The target is an RNA polymerase sigma-70 region 4 domain-containing protein from Campylobacterales, possibly a single domain of it: MNYRKEVRSLIEKLVGDLKEEEALIEALKRKLTKKEFKVFVAQGNGLSKEDIAKEVRIELDRVEEVLKALKKKINQEKIKKELCE

The starting binder is a 125-residue nanobody: EVQLQASGGGFVQPGGSLRLSCAASGYIFRAYDMGWFRQAPGKEREFVSAIDAFDDSETYYADSVKGRFTISRDNSKNTVYLQMNSLRAEDTATYYCAPTFLRGSGGGSVPYGYWGQGTQVTVSS

The site is mostly helical. In the starting model, the binder's CDR1 loop meets target Tyr3, Glu22, Ile25 and Glu26, CDR2 faces target Lys29, Lys34, Phe37 and Lys38, and CDR3 lies near target Glu55.

All structures and outcomes here come from computational prediction, and none has been confirmed by experiment. Residues are numbered sequentially along each chain, without an antibody numbering scheme. Every mutation is in the binder, and each mutant is compared with its parent sequence, the best design so far.

## Mutant 1

Do R30N and A53Q compromise binding?

Prediction: Yes, modelled binding is severely compromised. In the parent, binder Arg30 forms salt bridges with target Glu22 and Glu26, and binder Ala53 makes a backbone hydrogen bond to target Lys29. The mutant has no reliable pose, so the effects of lost charge and added bulk cannot be separated. The parent sequence stays.

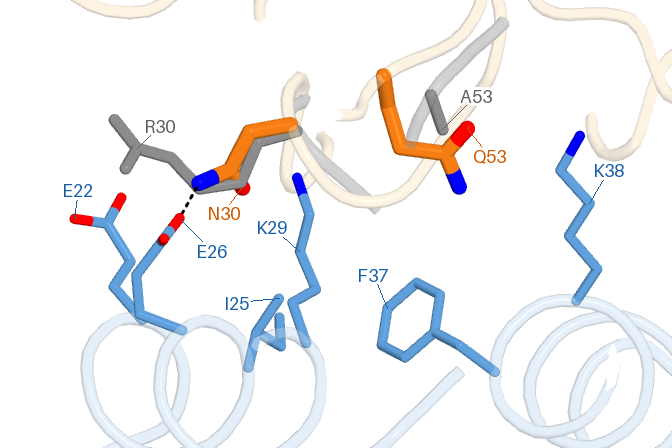
R30N and A53Q near target Glu22, Glu26 and Lys29, with old side chains gray, new ones orange and target residues blue. In every panel, a dashed line is a polar contact in that particular model; some don't hold up in repeat predictions, and the text doesn't count them.

## Mutant 2

Does the mutant with D52Q and F101N lose or gain affinity?

Prediction: It is expected to lose a great deal, and is set aside. Binder Asp52 pairs with target Lys34 and Lys38, while binder Phe101 rests against target Val41, Ala42, Asn45, Leu47 and Glu55. The mutant cannot be placed with confidence, but neutral glutamine is probably a poor substitute for an acid between two lysines.

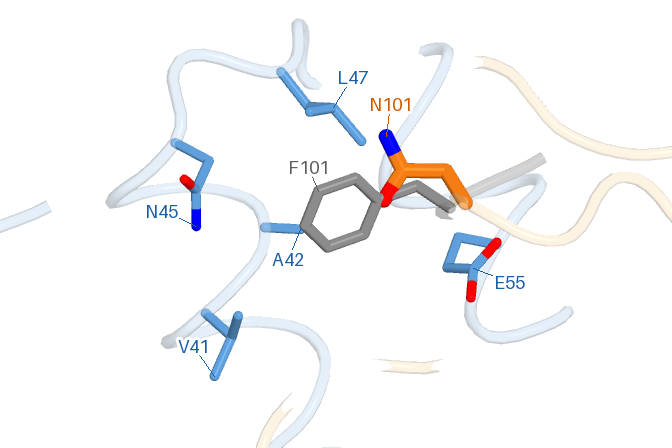
F101N laid onto the parent's pose, near target Val41, Ala42, Asn45, Leu47 and Glu55.

## Mutant 3

Do D52W and E58T strengthen, weaken or preserve binding?

Prediction: They weaken it sharply, by this estimate, and are dropped. Binder Asp52 and Glu58 both form salt bridges with target Lys34, and Asp52 also reaches target Lys38. No convincing complex emerges, plausibly because two acids disappear from a positive patch and a bulky ring arrives.

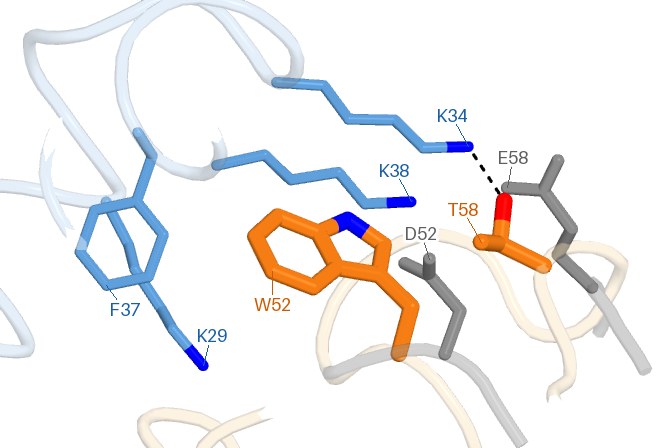
D52W and E58T beside target Lys29, Lys34, Phe37 and Lys38.

## Mutant 4

What do F101H and V110S do to affinity?

Prediction: They reduce computed affinity, so the parent sequence stands. Histidine puts a more polar ring where binder Phe101 covers target Val41, Ala42 and Leu47, while binder Val110 has no consistent contact to lose. The mutant's placement is uncertain, leaving the cause open.

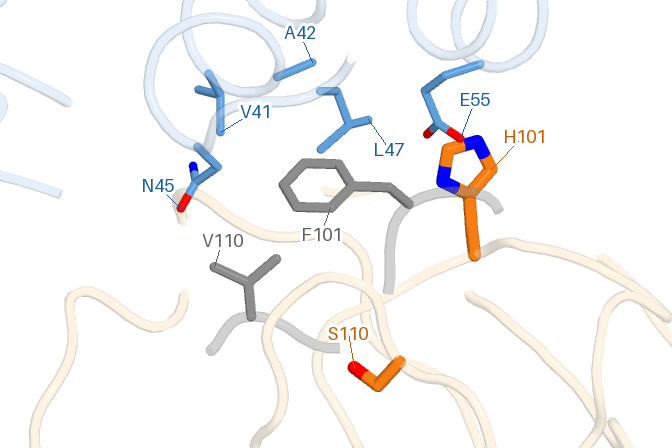
F101H and V110S superimposed on the parent's pose, with target Val41, Leu47 and Glu55.

## Mutant 5

Which way does affinity move with D33I and F54V?

Prediction: Steeply downward in the model, and neither is kept. Binder Asp33 pairs with target Lys38, and binder Phe54 nestles against target Lys29, Lys34 and Phe37. The mutant finds no dependable pose. Isoleucine cannot make the salt bridge, and valine probably covers less of the surface formed by the lysine stems and aromatic ring.

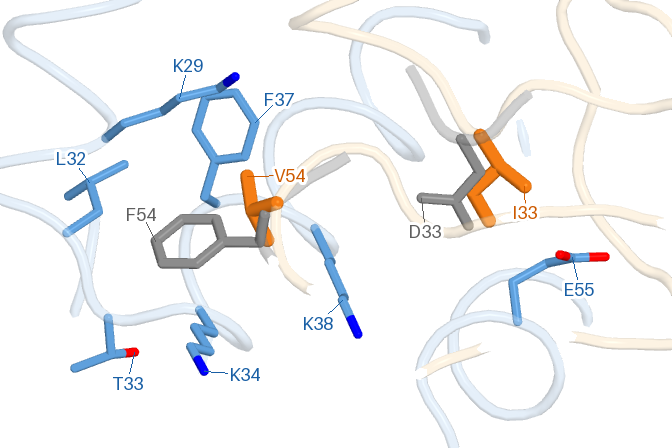
D33I and F54V among target Lys29, Lys34, Phe37 and Lys38.

## Mutant 6

Is binding compromised by F101S and L102Y?

Prediction: No, it is predicted to strengthen, and this mutant becomes the parent sequence. Binder Ser101 trades the old ring's packing for a hydrogen bond to target Glu55 and a backbone hydrogen bond to target Arg57. Binder Leu102 only grazes Glu55, and its replacement makes no lasting contact.

Elsewhere, binder Ile28 and Arg30 gain packing against target Glu21 and Ile25 respectively, while binder Arg103 loses its salt bridge to Glu55. The small serine may let CDR3 settle differently, though neither mutation is tested alone.

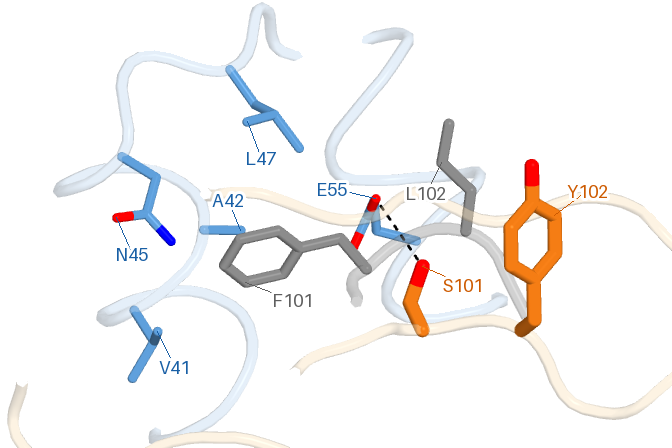
F101S and L102Y near target Val41, Asn45, Leu47 and Glu55.

## Mutant 7

Is affinity gained or lost with D33Q and D52S?

Prediction: Much of the computed affinity is lost, and the parent is retained. Binder Asp33 and Asp52 both pair with target Lys38, and Asp52 also with target Lys34. With two neutral replacements there is no trustworthy pose, suggesting that polarity alone cannot stand in for negative charge here.

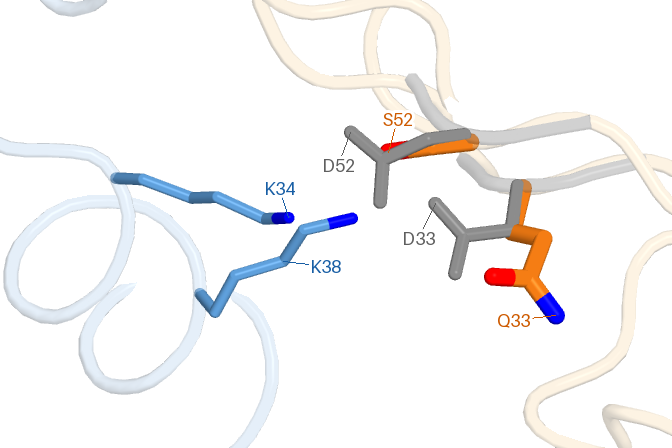
D33Q and D52S laid onto the parent's pose, beside target Lys34 and Lys38.

## Mutant 8

What is the best estimate for E58D with R103L: stronger, weaker or unchanged binding?

Prediction: Weaker, by this estimate, so both are discarded. Binder Asp58 keeps the glutamate's salt bridge to target Lys34. Binder Arg103 lies against target Arg57 despite their like charges, whereas Leu103 hardly reaches it, and binder Ser101 loses its backbone hydrogen bond there. A looser hold on Arg57 may explain the decline.

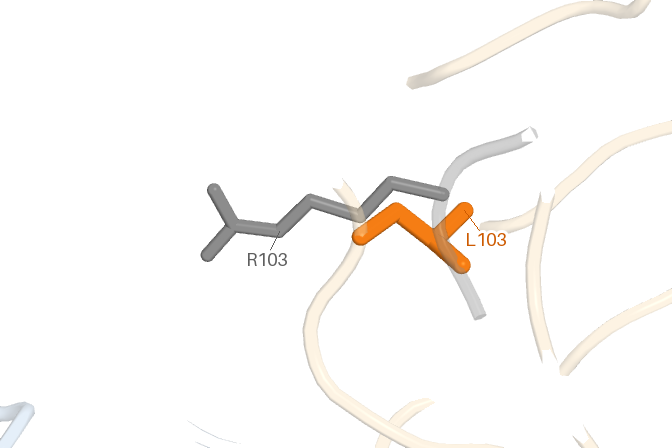
R103L with the old binder laid onto the new pose and no target residue near enough to draw.

## Mutant 9

How do Y32F and R103S affect affinity?

Prediction: They lower the expected affinity and are not kept. Binder Phe32 still touches target Val41 and Asn45 but lacks the tyrosine's hydrogen bonds to target Tyr3 and Asn45. Binder Ser103 only brushes target Arg57, and binder Ser101 again loses its backbone bond. That repeated loss hints that Arg103 helps position CDR3.

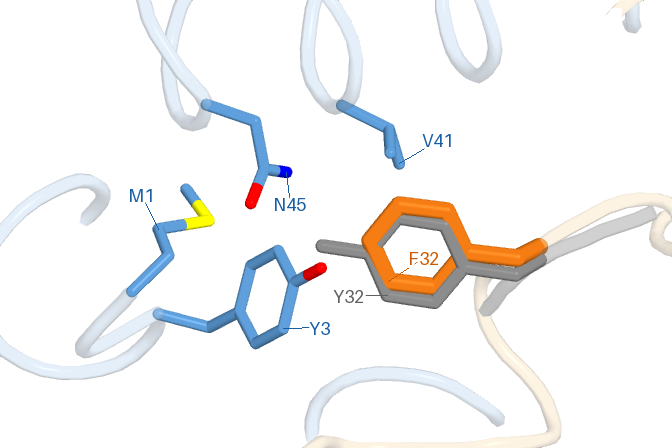
Y32F beside target Met1, Tyr3, Val41 and Asn45.

## Mutant 10

In which direction do I28H and Y32V move affinity?

Prediction: Upward, as computed, and both enter the parent sequence. Like the isoleucine, binder His28 sits against target Tyr3, Glu21 and Ile25, but it adds hydrogen bonds to target Glu21 and Glu22. Binder Arg30 also gains packing against Glu22, while binder Val32 gives up the tyrosine's contacts. Histidine's ability to both pack and hydrogen-bond may outweigh that loss, though its effect is not isolated.

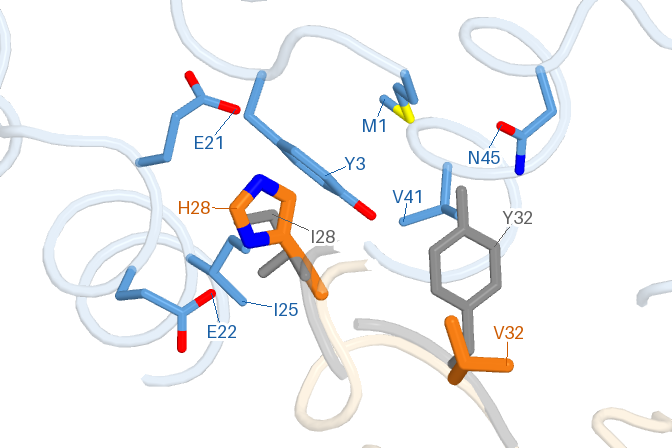
I28H and Y32V with target Tyr3, Glu21, Glu22, Ile25, Val41 and Asn45.

## Mutant 11

Do S101F and S109W compromise binding?

Prediction: Yes, predicted binding suffers greatly, and the parent stays. Both binder serines hydrogen-bond to target Glu55. Phe101 instead leans on target Leu47 and Glu55, and Trp109 finds no stable contact. Binder Arg103 and Gly107 also lose their hold on target Arg57, suggesting that added bulk displaces the loop.

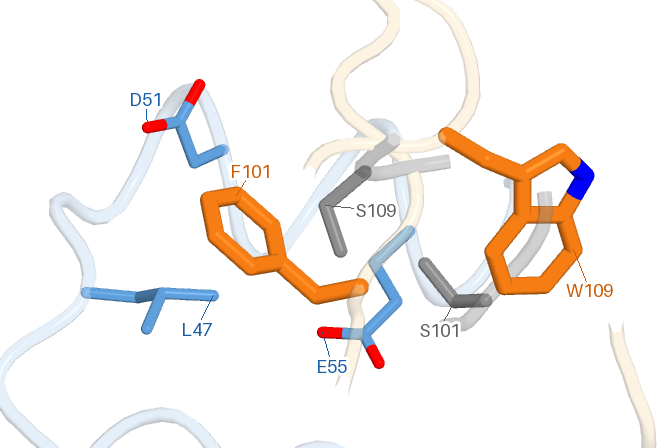
S101F and S109W near target Leu47, Asp51 and Glu55.

## Mutant 12

Does the mutant carrying E58W and G107K lose or gain affinity?

Prediction: It loses heavily in the model and is dropped. In the parent, binder Glu58 pairs with target Lys34, and binder Gly107 makes a backbone hydrogen bond to target Arg57. The new pose is unresolved, but removing an acid beside a lysine and adding a positive charge near an arginine could both hurt.

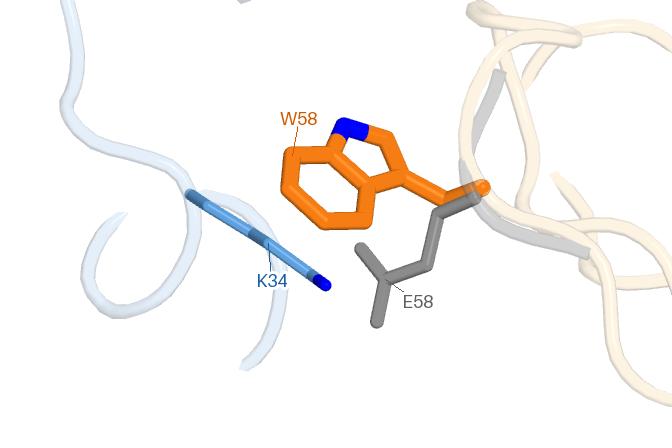
E58W overlaid on the parent's pose, next to target Lys34.

## Mutant 13

Would R30N and G107S strengthen, weaken or preserve binding?

Prediction: They roughly preserve it, by this estimate, and the parent sequence is unchanged. Binder Asn30 replaces the salt bridges to target Glu22 and Glu26 with hydrogen bonds. Binder Ser107 keeps the backbone bond to target Arg57 and adds a hydrogen bond to the backbone of target Lys54. This tolerance of R30N casts suspicion on A53Q in the first mutant, although the parents differ.

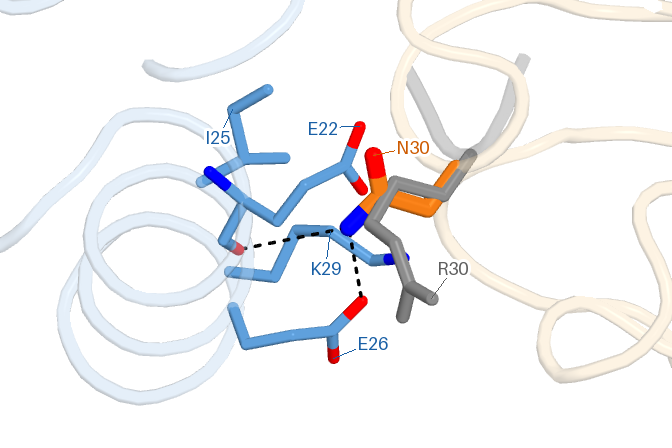
R30N beside target Glu22, Ile25, Glu26 and Lys29.

## Mutant 14

What happens to affinity with A31L and E58Q?

Prediction: It is expected to fall sharply, so neither is carried forward. Binder Ala31 fits against target Tyr3 and Ile25, where leucine may be too large, and binder Gln58 lacks the charge for the salt bridge to target Lys34. Without a reliable pose, both explanations remain tentative.

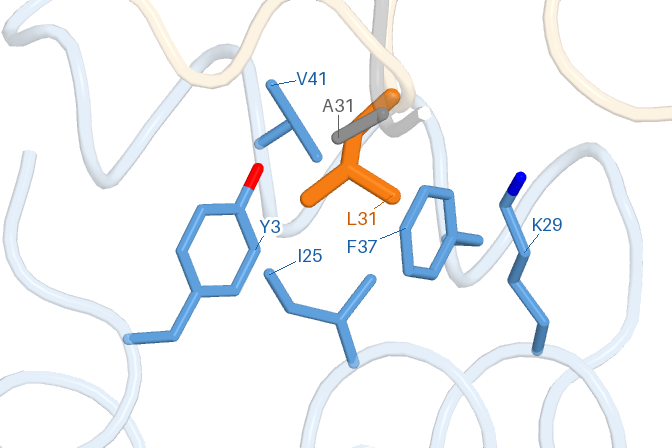
A31L among target Tyr3, Ile25, Lys29, Phe37 and Val41.

## Mutant 15

Where does affinity go with A53E and F54D?

Prediction: Far downward, as modelled, and the parent stands. Binder Ala53 makes a backbone hydrogen bond to target Lys29, and binder Phe54 covers target Lys29, Thr33, Lys34 and Phe37. The mutant has no well-defined placement. Despite the nearby lysines, this spot seems to need shape and nonpolar packing more than extra acids.

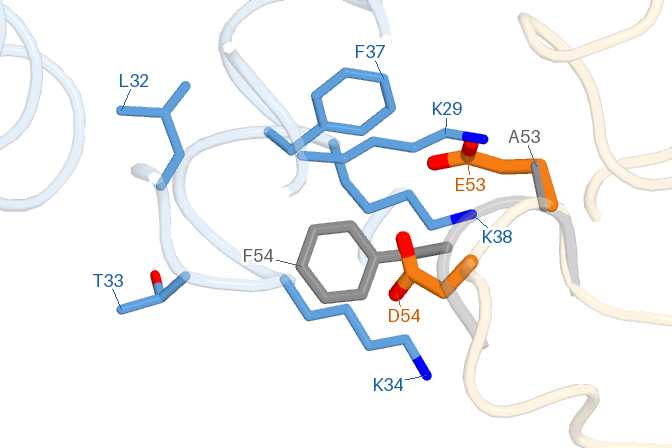
A53E and F54D laid onto the parent's pose, near target Lys29, Thr33, Lys34 and Phe37.

## Mutant 16

Is binding compromised by R30K and S101R?

Prediction: Yes, computed binding is much weaker, and both are discarded. Binder Lys30 retains the salt bridges to target Glu22 and Glu26, and binder Arg101 trades the serine's hydrogen bonds for packing and a salt bridge to target Glu55. However, binder His28 loses its hydrogen bond to target Glu21, and binder Arg103 and Gly107 lose contacts with target Arg57. As with phenylalanine, a large residue at 101 may unsettle CDR3.

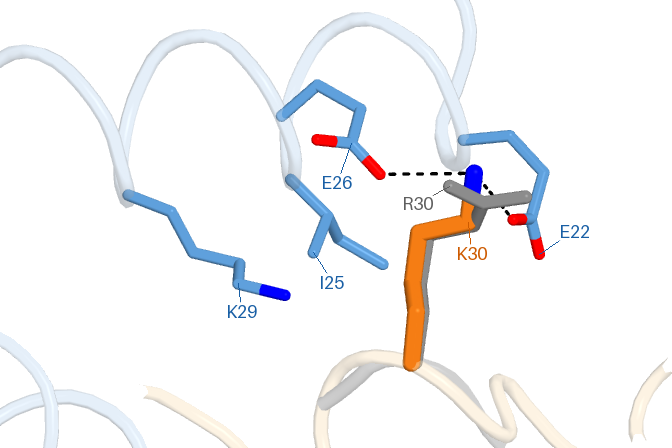
R30K beside target Glu22, Ile25, Glu26 and Lys29.

## What does this target want from a binder?

The best design is mutant 10, which carries I28H, Y32V, F101S and L102Y and is predicted to bind far better than the start, with a confidently modelled interface: EVQLQASGGGFVQPGGSLRLSCAASGYHFRAVDMGWFRQAPGKEREFVSAIDAFDDSETYYADSVKGRFTISRDNSKNTVYLQMNSLRAEDTATYYCAPTSYRGSGGGSVPYGYWGQGTQVTVSS

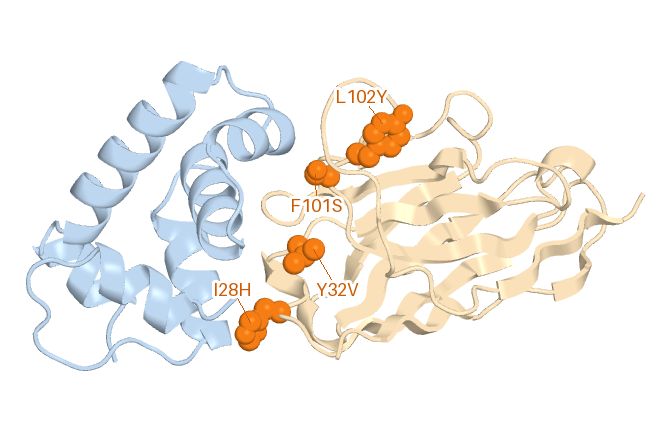
The final complex, with the target pale blue, the binder pale orange and side chains that differ from the start as orange spheres.

Because all mutations come in pairs, preferences at single positions are inferences. The predictions favor acids at binder positions 33, 52 and 58, facing target Lys34 and Lys38, and an aromatic ring at binder position 54 against target Phe37. Along the target helix bearing Glu21, Glu22, Ile25 and Glu26, they favor side chains that both pack and donate hydrogen bonds: histidine at binder position 28 and arginine or asparagine at 30. Contacts from binder position 32 appear dispensable when His28 is present.

In CDR3, the predictions favor small polar residues at 101 and 109 to hydrogen-bond with target Glu55, while binder Arg103 and a glycine or serine at 107 hold target Arg57. They argue against neutralizing the binder's three acids, replacing its Phe54 or Arg103, enlarging its Ala31 or Ala53, or crowding the small CDR3 positions, even for a new salt bridge.